Client: My starting design is a 63-residue minibinder against the phosphate-specific transport system accessory protein PhoU from Atribacterota. How does it sit?

Target: MEIIRERFTQQLKELEEDLLNMTHTAAKMLQMSIESLKERNIEKAEEAIALDDVVDDFNFKIEEKCLSLIALQQPVAKDLRVIAAILKVITDVERIGDYSVDIAKFSIRLAEKPLFKPLIDVPKMADLVRKMLEEAITALVQRDLTIVQKVVEADDQVDALYRSVHEEVVEHIEKDPSVTRQAIWILMIARYLERVGDHITNIAERVYYMETGELIELHQ

Starting binder: VEELREEVELYGEILEYLREAIRAVRGRNPELYRWYRRRYRRVLRHYREARRELERAIEEARQ

Co-folded model of the target and the binder:
């Protein structure tokens, strides 16, 4: 009896460690995608894209462990809630990896010509969502409900930065229509970063659900 | 009774996840399809057991 519970507790700990590692990889992809854009470094963008295989491998591994634990060990309600939450959360982390790939692909396109202006708000958005992601998964592992307020505050900042990028892009296009293609690609990158924030909000909702049994809606 | 109700809801969500996963791999990956199907059947058994326990607990509370 006690040995079986110790083995299950260890398996849950390993599952949470795998989730943390998956998250660190996705956060690294996001960071590299924006660094490649700032440095105009195509090789770094290609490295970020290649890391998606690592995120995909974690996604499969964690999914497999979650479903096996649920199906074969029939965990008690508290533990079942945690495993179900992790199973949902890996979808959001995988989506963040997908957006990082998309950003890296735009970075490669943008490297063909000089930027019409320095990037300021896009890197700020990236740093913010990267920190939000890492904090949200850490809070999930630590069962820390204070993440809910932090995510709401950070998402408001991401939204404000997105609006700033949008206004700036419009102004530049109006002054010089020749920058239109590049400006639109920069705006698309900003939109993807804002959507990364949405996925992190989903993670925070799951942290709240794990502890309270209630699913709240933090969007909007 | 509340814990049993939560278990039923959680197993229901996991079954939906598995149904979508099965749908996505059908005709594309036979090994993964069979793997998801095996997990689905086991979770379905757990769901049915939890539902029976919930129904039993509700009936006992009435008496």
């Amino acid at each position: 009896m006690e040995i079986i519970r110790e083995r299950f507790t260890q398996q849950l700990k390993e599952l949470e460690e795998d989730l943390l590692n998956m998250t660190h990889t996705a956060a690294k992809m996001l960071q590299m995608s924006i660094e490649s854009l700032k440095e105009r470094n195509i090789e770094k963008a290609e490295e970020a894209i290649a890391l998606d295989d690592v995120v995909d491998d974690f996604n499969f591994k964690i999914e497999e462990k979650c479903l096996s634990l649920i199906a074969l060990q029939q965990p008690v309600a508290k533990d079942l809630r945690v495993i179900a939450a992790i199973l949902k959360v890996i979808t959001d982390v995988e989506r963040i990896g997908d957006y990082s790939v998309d950003i890296a692909k735009f970075s490669i396109r943008l490297a063909e010509k000089p930027l019409f202006k320095p990037l300021i708000d896009v890197p700020k958005m990236a740093d913010l969502v990267r920190k939000m992601l890492e904090e949200a998964i850490t809070a999930l592992v630590q069962r820390d409900l204070t993440i809910v307020q932090k995510v709401v505050e950070a998402d408001d900042q991401v939204d404000a930065l997105y609006r700033s990028v949008h206004e700036e892009v419009v102004e530049h296009i109006e002054k010089d229509p020749s920058v239109t293609r590049q400006a639109i690609w920069i705006l698309m990158i900003a939109r993807y970063l804002e959507r990364v924030g949405d996925h992190i909000t989903n993670i925070a909702e799951r942290v709240y659900y794990m502890e309270t049994g209630e699913l709240i809606e933090l969007h909007q | 009774v509340e814990e049993l109700r939560e278990e039923v809801e959680l197993y229901g969500e996991i079954l939906e996840y598995l149904r979508e996963a099965i749908r996505a791999v059908r005709g594309r990956n036979p090994e993964l399809y069979r793997w998801y199907r095996r997990r689905y059947r086991r979770v379905l058994r757990h769901y049915r057991e939890a539902r029976r326990e919930l129904e039993r607990a509700i009936e006992e509370a009435r008496q």

Consultant: Two binder helices lie across a largely helical surface. They cover the target's nonpolar Leu67, Ile70, Ala71 and Leu80, with polar links to its Glu63, Ser68, Gln74 and Arg81. All structures and outcomes here come from computation, not measurement.

Client: Binder Leu10 rests on target Leu80, Arg81 and Tyr209, and Ile14 on target Ile70. Assume L10Q/I14F is introduced. Is binding predicted to drop?

Consultant: Yes, it's predicted to drop. Phe14 reaches further, to target Leu80, Ala84 and Leu87, but Gln10 has only a hydrogen bond to Tyr209. Losing leucine's nonpolar cover may outweigh the ring's gains.

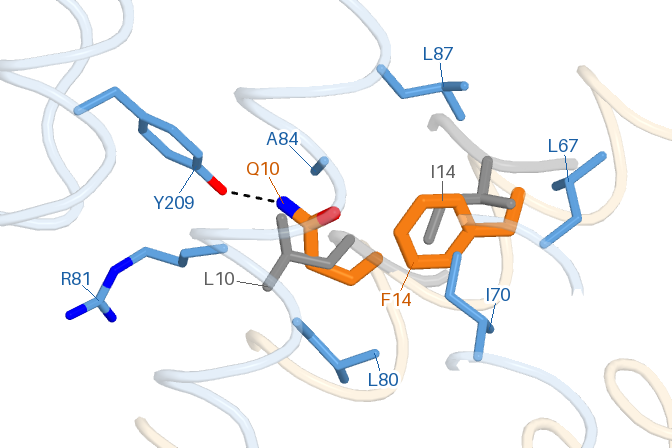
L10Q/I14F near target Ile70, Leu80 and Tyr209, with old side chains gray, new ones orange and target residues blue. In every panel, a dashed line is a polar contact in that particular model; a bond that most other predictions lack is treated as absent in the text.

Client: Binder Arg39 touches target Leu67 and hydrogen-bonds to Ser68, while His46 meets target Gln74 and bonds to Ala71's backbone. How does R39Y/H46Q stack up against the parent, our best so far?

Consultant: Behind it, in the predictions. Tyr39 lies along target Leu67, Ser68 and Ala71, and Gln46 bonds to the backbone of Ile70 and Ala71. But binder Tyr36, Arg42 and Val43 each lose packing, suggesting the helix sits less snugly.

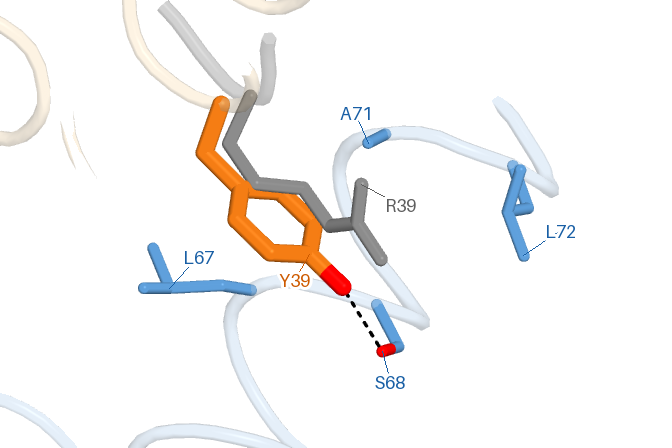
R39Y beside target Leu67, Ser68 and Ala71.

Client: If I make I14V/H46L, changing the binder's contacts with target Ile70, Ala71 and Gln74, does binding suffer?

Consultant: No, it's expected to hold steady, so the parent stays. Val14 still reaches target Ile70, and Leu46 touches Gln74. The hydrogen bonds from binder positions 46 and 49 disappear, so they may be dispensable.

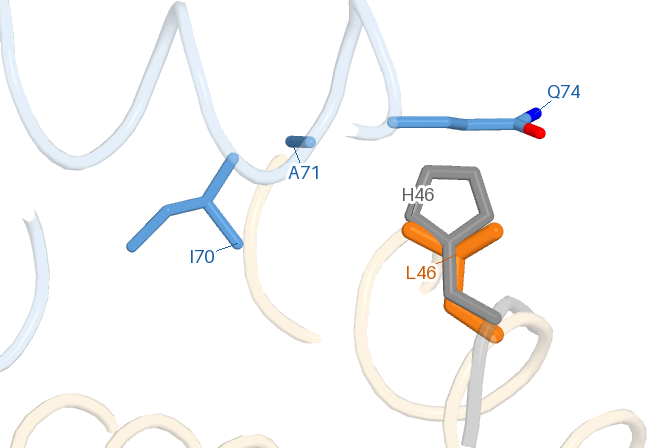
H46L with target Ile70, Ala71 and Gln74.

Client: Binder Tyr11 covers target Ile70 and Leu80, and His46 bonds to target Ala71. After Y11H/H46T, does the binder attach better?

Consultant: No, it's predicted to attach far less well, with no reliable placement. Since position 46 accepted leucine, I suspect the smaller, more polar His11.

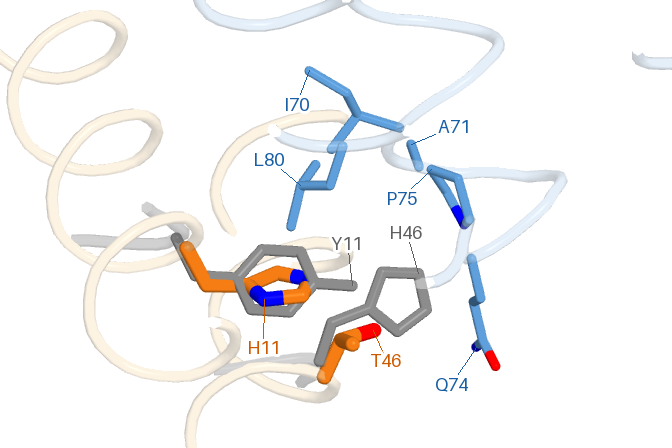
Y11H/H46T near target Ile70, Ala71, Gln74 and Leu80.

Client: Binder Glu6 forms a salt bridge with target Arg81. Tyr17 bonds to target Glu63 and touches Leu87. Does E6A/Y17L weaken binding?

Consultant: Yes, the predictions say so. Ala6 only grazes target Tyr209, while Leu17 meets Leu67 and Leu87. Neither can make the old polar link, which probably explains it.

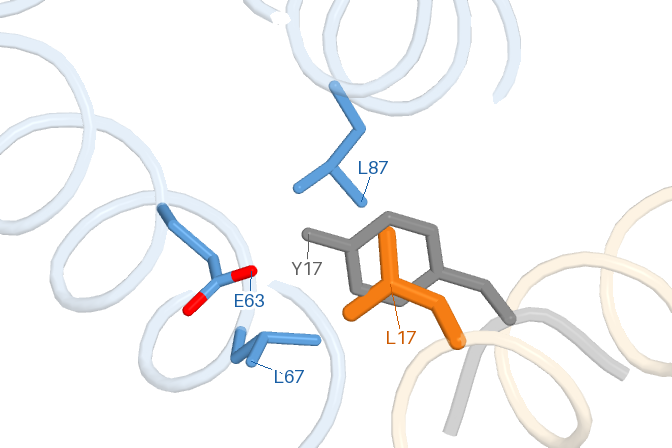
Y17L with target Glu63, Leu67 and Leu87.

Client: Binder Leu18 and Arg39 both lean on target Leu67. With L18W/R39F, is binding predicted to drop?

Consultant: Yes, steeply, and no trustworthy pose emerges. Two new rings may crowd that leucine, though I can't separate their effects.

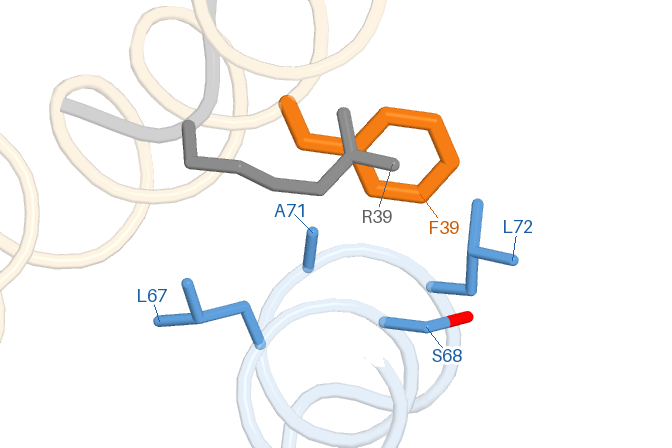
R39F near target Leu67, Ser68 and Ala71.

Client: How does E6D/R39Y compare with the parent, whose Glu6 pairs with target Arg81 and whose Arg39 bonds to target Ser68?

Consultant: It's predicted to fall behind. Asp6 keeps the salt bridge and Tyr39 spreads over target Leu67, Ser68 and Ala71, but binder Val43 again loses Ala71. Perhaps the ring holds that short side chain away.

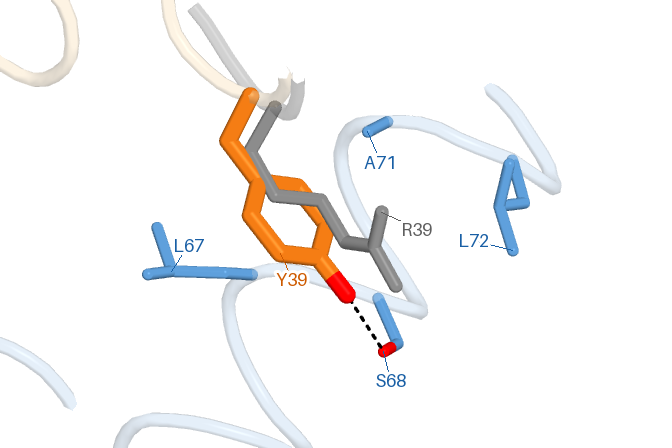
R39Y against target Leu67, Ser68 and Ala71.

Client: Binder Glu7 touches target Ala77, and Trp35 covers target Glu64 and Leu67. Would binding suffer with E7G/W35N?

Consultant: Yes, heavily, as modelled. Gly7 and Asn35 hardly reach the target, and binder Arg39 trades Ser68 for a salt bridge with Glu64. Lost packing is the likely cost, and glycine can also destabilize a helix.

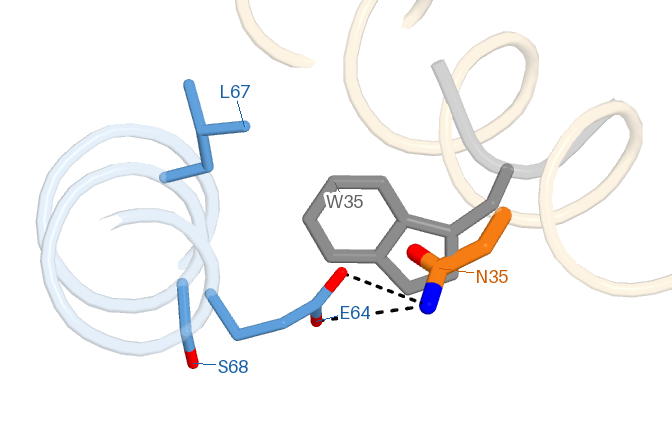
W35N beside target Glu64 and Leu67.

Client: Binder Tyr11 sits on target Ile70 and Leu80, and Arg42 on target Ala71 and Leu72. Does Y11V/R42F attach better?

Consultant: No, far less well by prediction, and its position is uncertain. Valine may be too short to span tyrosine's patch, though Phe42 could contribute.

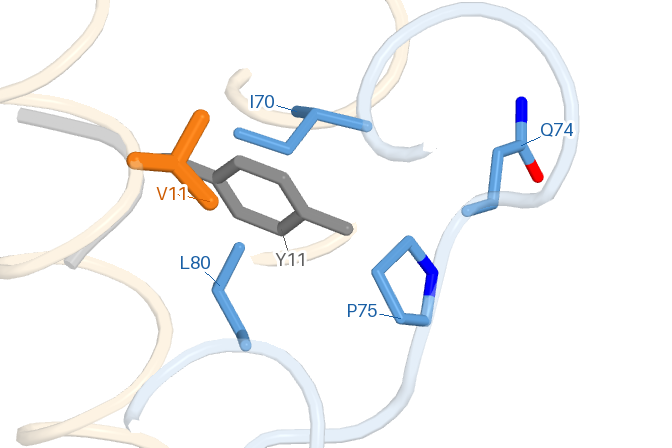
Y11V near target Ile70 and Leu80.

Client: Binder Glu7 meets target Ala77, and Ile14 meets target Ile70. Does E7L/I14V weaken binding?

Consultant: No, it's predicted to strengthen it, and this mutant becomes the parent. Both positions keep their partners, while binder Glu49 loses its bond to target Gln74, so the contacts alone don't explain the gain. Leucine plausibly suits nonpolar Ala77 better than a charge does, but neither swap is isolated.

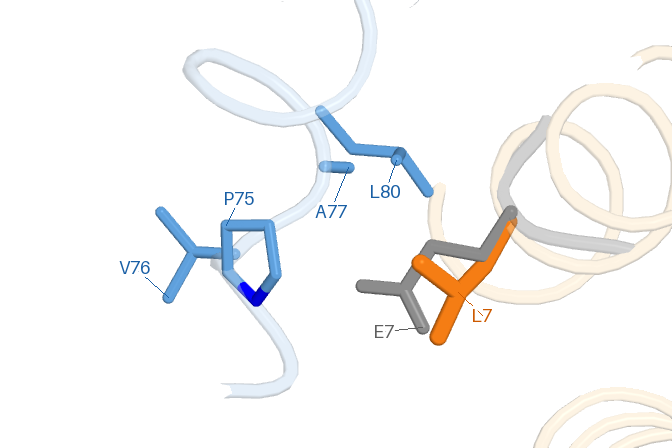
E7L with target Val76, Ala77 and Leu80.

Client: In this parent, Tyr17 bonds to target Glu63 and touches Leu67 and Leu87, while Val43 meets target Ala71. Assuming Y17W/V43M, is binding predicted to drop?

Consultant: Yes, sharply, with no dependable pose. Tryptophan lacks the hydroxyl that served Glu63, and either larger side chain might fit poorly.

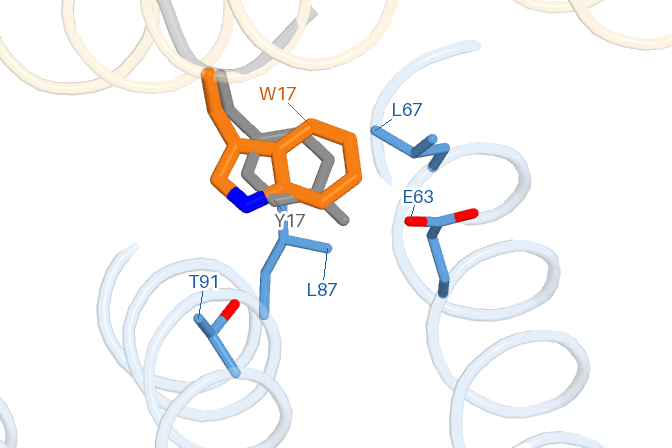
Y17W near target Glu63, Leu67 and Leu87.

Client: Binder Val14 touches target Ile70, and Arg39 now touches only target Leu67. How does V14L/R39M stack up?

Consultant: Far behind the parent, as computed. Leu14 adds target Leu80 and Met39 keeps Leu67. However, binder Tyr11 loses Ile70, Val43 loses Ala71, and the parent's salt bridge from Glu13 to target Arg206 breaks. The new shapes may unsettle their neighbours.

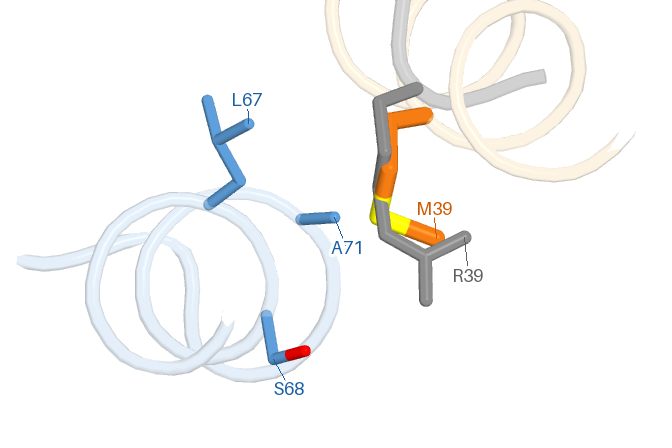
R39M beside target Leu67, Ser68 and Ala71.

Client: Binder Arg42 and Val43 share target Ala71, and Arg42 also reaches Leu72. If I make R42M/V43E, does binding suffer?

Consultant: Yes, it's expected to suffer badly. Met42 retains only Ala71. Glu43 touches Ile70 and bonds to Ala71's backbone, but binder His46 loses its own bond there and Tyr11 loses Ile70. Burying a charge on this nonpolar patch is probably costly.

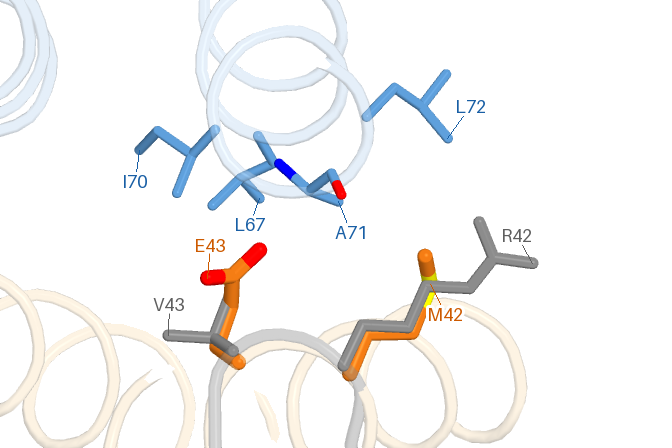
R42M/V43E with target Ile70, Ala71 and Leu72.

Client: With binder Arg39 on target Leu67 and Val43 on target Ala71, does R39Y/V43I attach better?

Consultant: Yes, it's predicted to attach better, and it becomes the parent. Tyr39 covers target Leu67, Ser68 and Ala71, while Ile43 reaches both Ile70 and Ala71. Binder Leu10 gains Ala77, and Trp35 gains Phe60. Both earlier Tyr39 mutants lost position 43's contact, so the longer isoleucine may complement the ring, although other residues differ too.

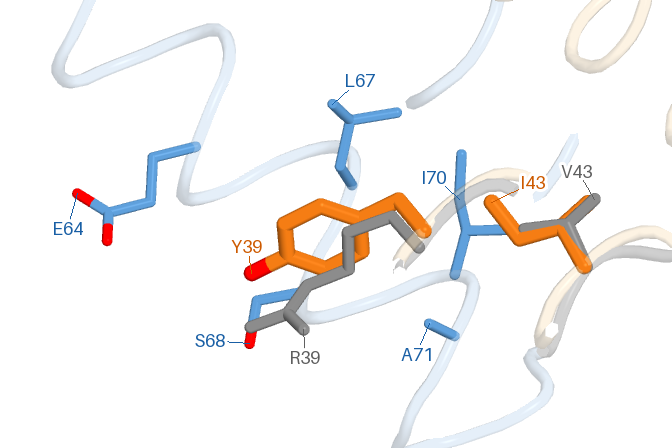
R39Y/V43I with target Leu67, Ser68, Ile70 and Ala71.

Client: Binder Gly12 has no consistent partner, and Trp35 covers target Phe60, Glu64 and Leu67. Does G12E/W35R weaken binding?

Consultant: No, predicted binding looks unaffected, and we keep the parent. Glu12 also lacks a stable contact. Arg35 forms a salt bridge with target Glu64, and binder Tyr39 bonds to it too, perhaps offsetting the lost packing.

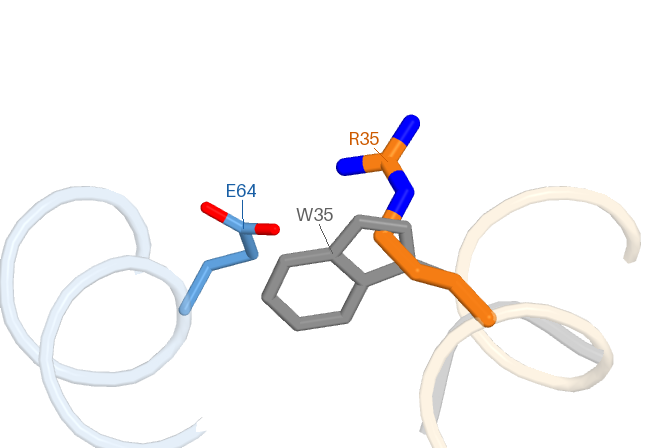
W35R by target Glu64, with the old binder laid onto the new pose.

Client: Next to that Trp35, binder Tyr36 bonds to target Glu63 and leans on Leu67. With W35R/Y36L, is binding predicted to drop?

Consultant: Yes, a long way. Arg35 again pairs with target Glu64, but Leu36 only brushes Leu67 and cannot bond to Glu63. Since Arg35 was tolerated alongside Glu12, losing Tyr36 is the likelier cause.

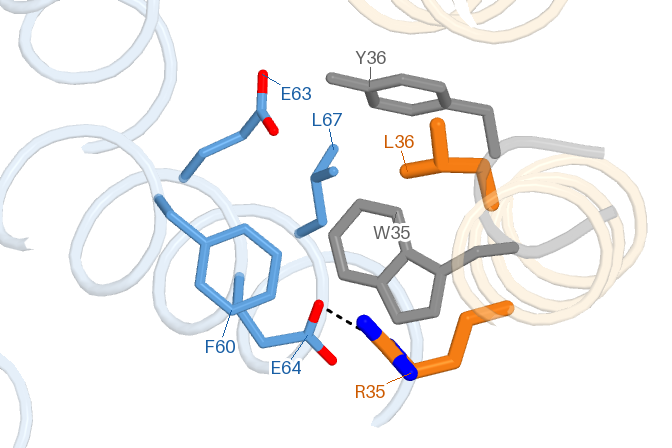
W35R/Y36L with target Phe60, Glu63, Glu64 and Leu67.

Client: Binder His46 now bonds to target Gln74 as well as Ala71, and Tyr36 holds target Glu63. How does Y36L/H46Q compare with the parent?

Consultant: It's predicted to trail far behind, without a credible pose. That again points to Tyr36, though Gln46 may add to the damage.

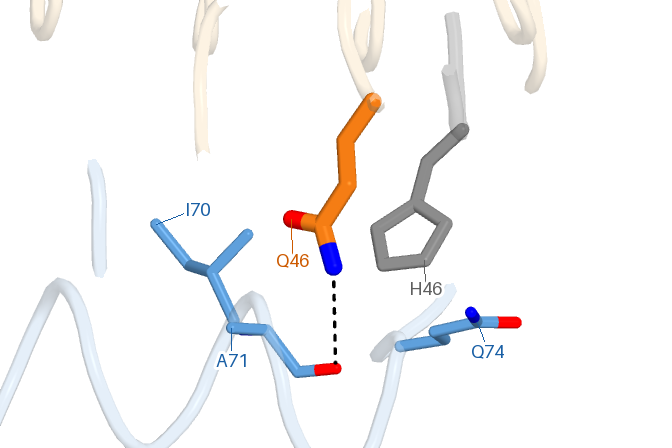
H46Q near target Ile70, Ala71 and Gln74.

Client: Binder Arg42 touches target Ala71, and Ile43 touches both it and Ile70. Would binding suffer with R42T/I43R?

Consultant: Yes, severely in the predictions, and the placement is unresolved. As with Glu43, a charge probably suits that patch poorly, but both mutants also replace Arg42.

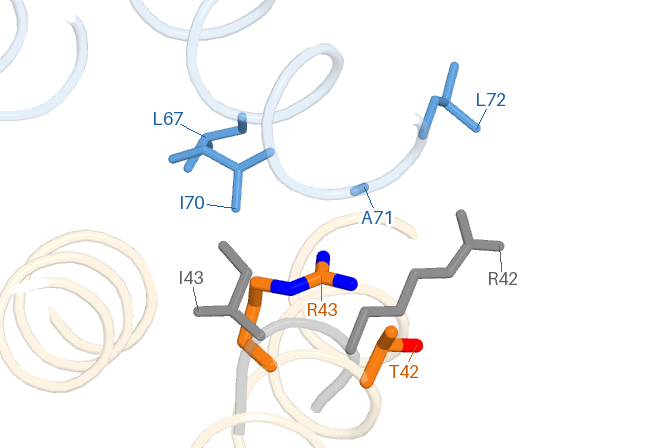
R42T/I43R near target Ile70, Ala71 and Leu72.

Client: Which design comes out best overall?

Consultant: The one carrying E7L/I14V/R39Y/V43I. It is predicted to bind far better than the start, with a confidently modelled interface.

Final binder: VEELRELVELYGEVLEYLREAIRAVRGRNPELYRWYRRYYRRILRHYREARRELERAIEEARQ

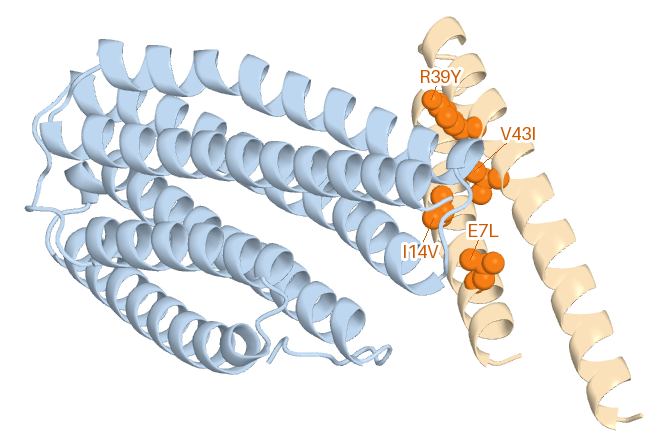
The final complex, with the target pale blue, the binder pale orange and side chains that differ from the start as orange spheres.

Client: So what does this target want from a binder?

Consultant: The predictions favor close nonpolar packing with polar anchors at its edges, though paired swaps leave individual roles inferred. On the binder's first helix, that means leucines at 7 and 10 around target Ala77 and Leu80, Tyr11 and a compact Val14 on Ile70, and Leu18 on Leu67. On the second, it means Tyr39 together with Ile43 across target Leu67, Ile70 and Ala71.

They also favor keeping binder Tyr17 and Tyr36 bonded to target Glu63, acids at 6 and 13 facing target Arg81 and Arg206, and Arg42 on Ala71. Position 35 can take tryptophan or an arginine that pairs with target Glu64, and 46 has some latitude. The things to avoid appear to be charges at 43, smaller residues at 11 or 36, a polar residue at 10, and bulky new rings at 14, 17 or 18.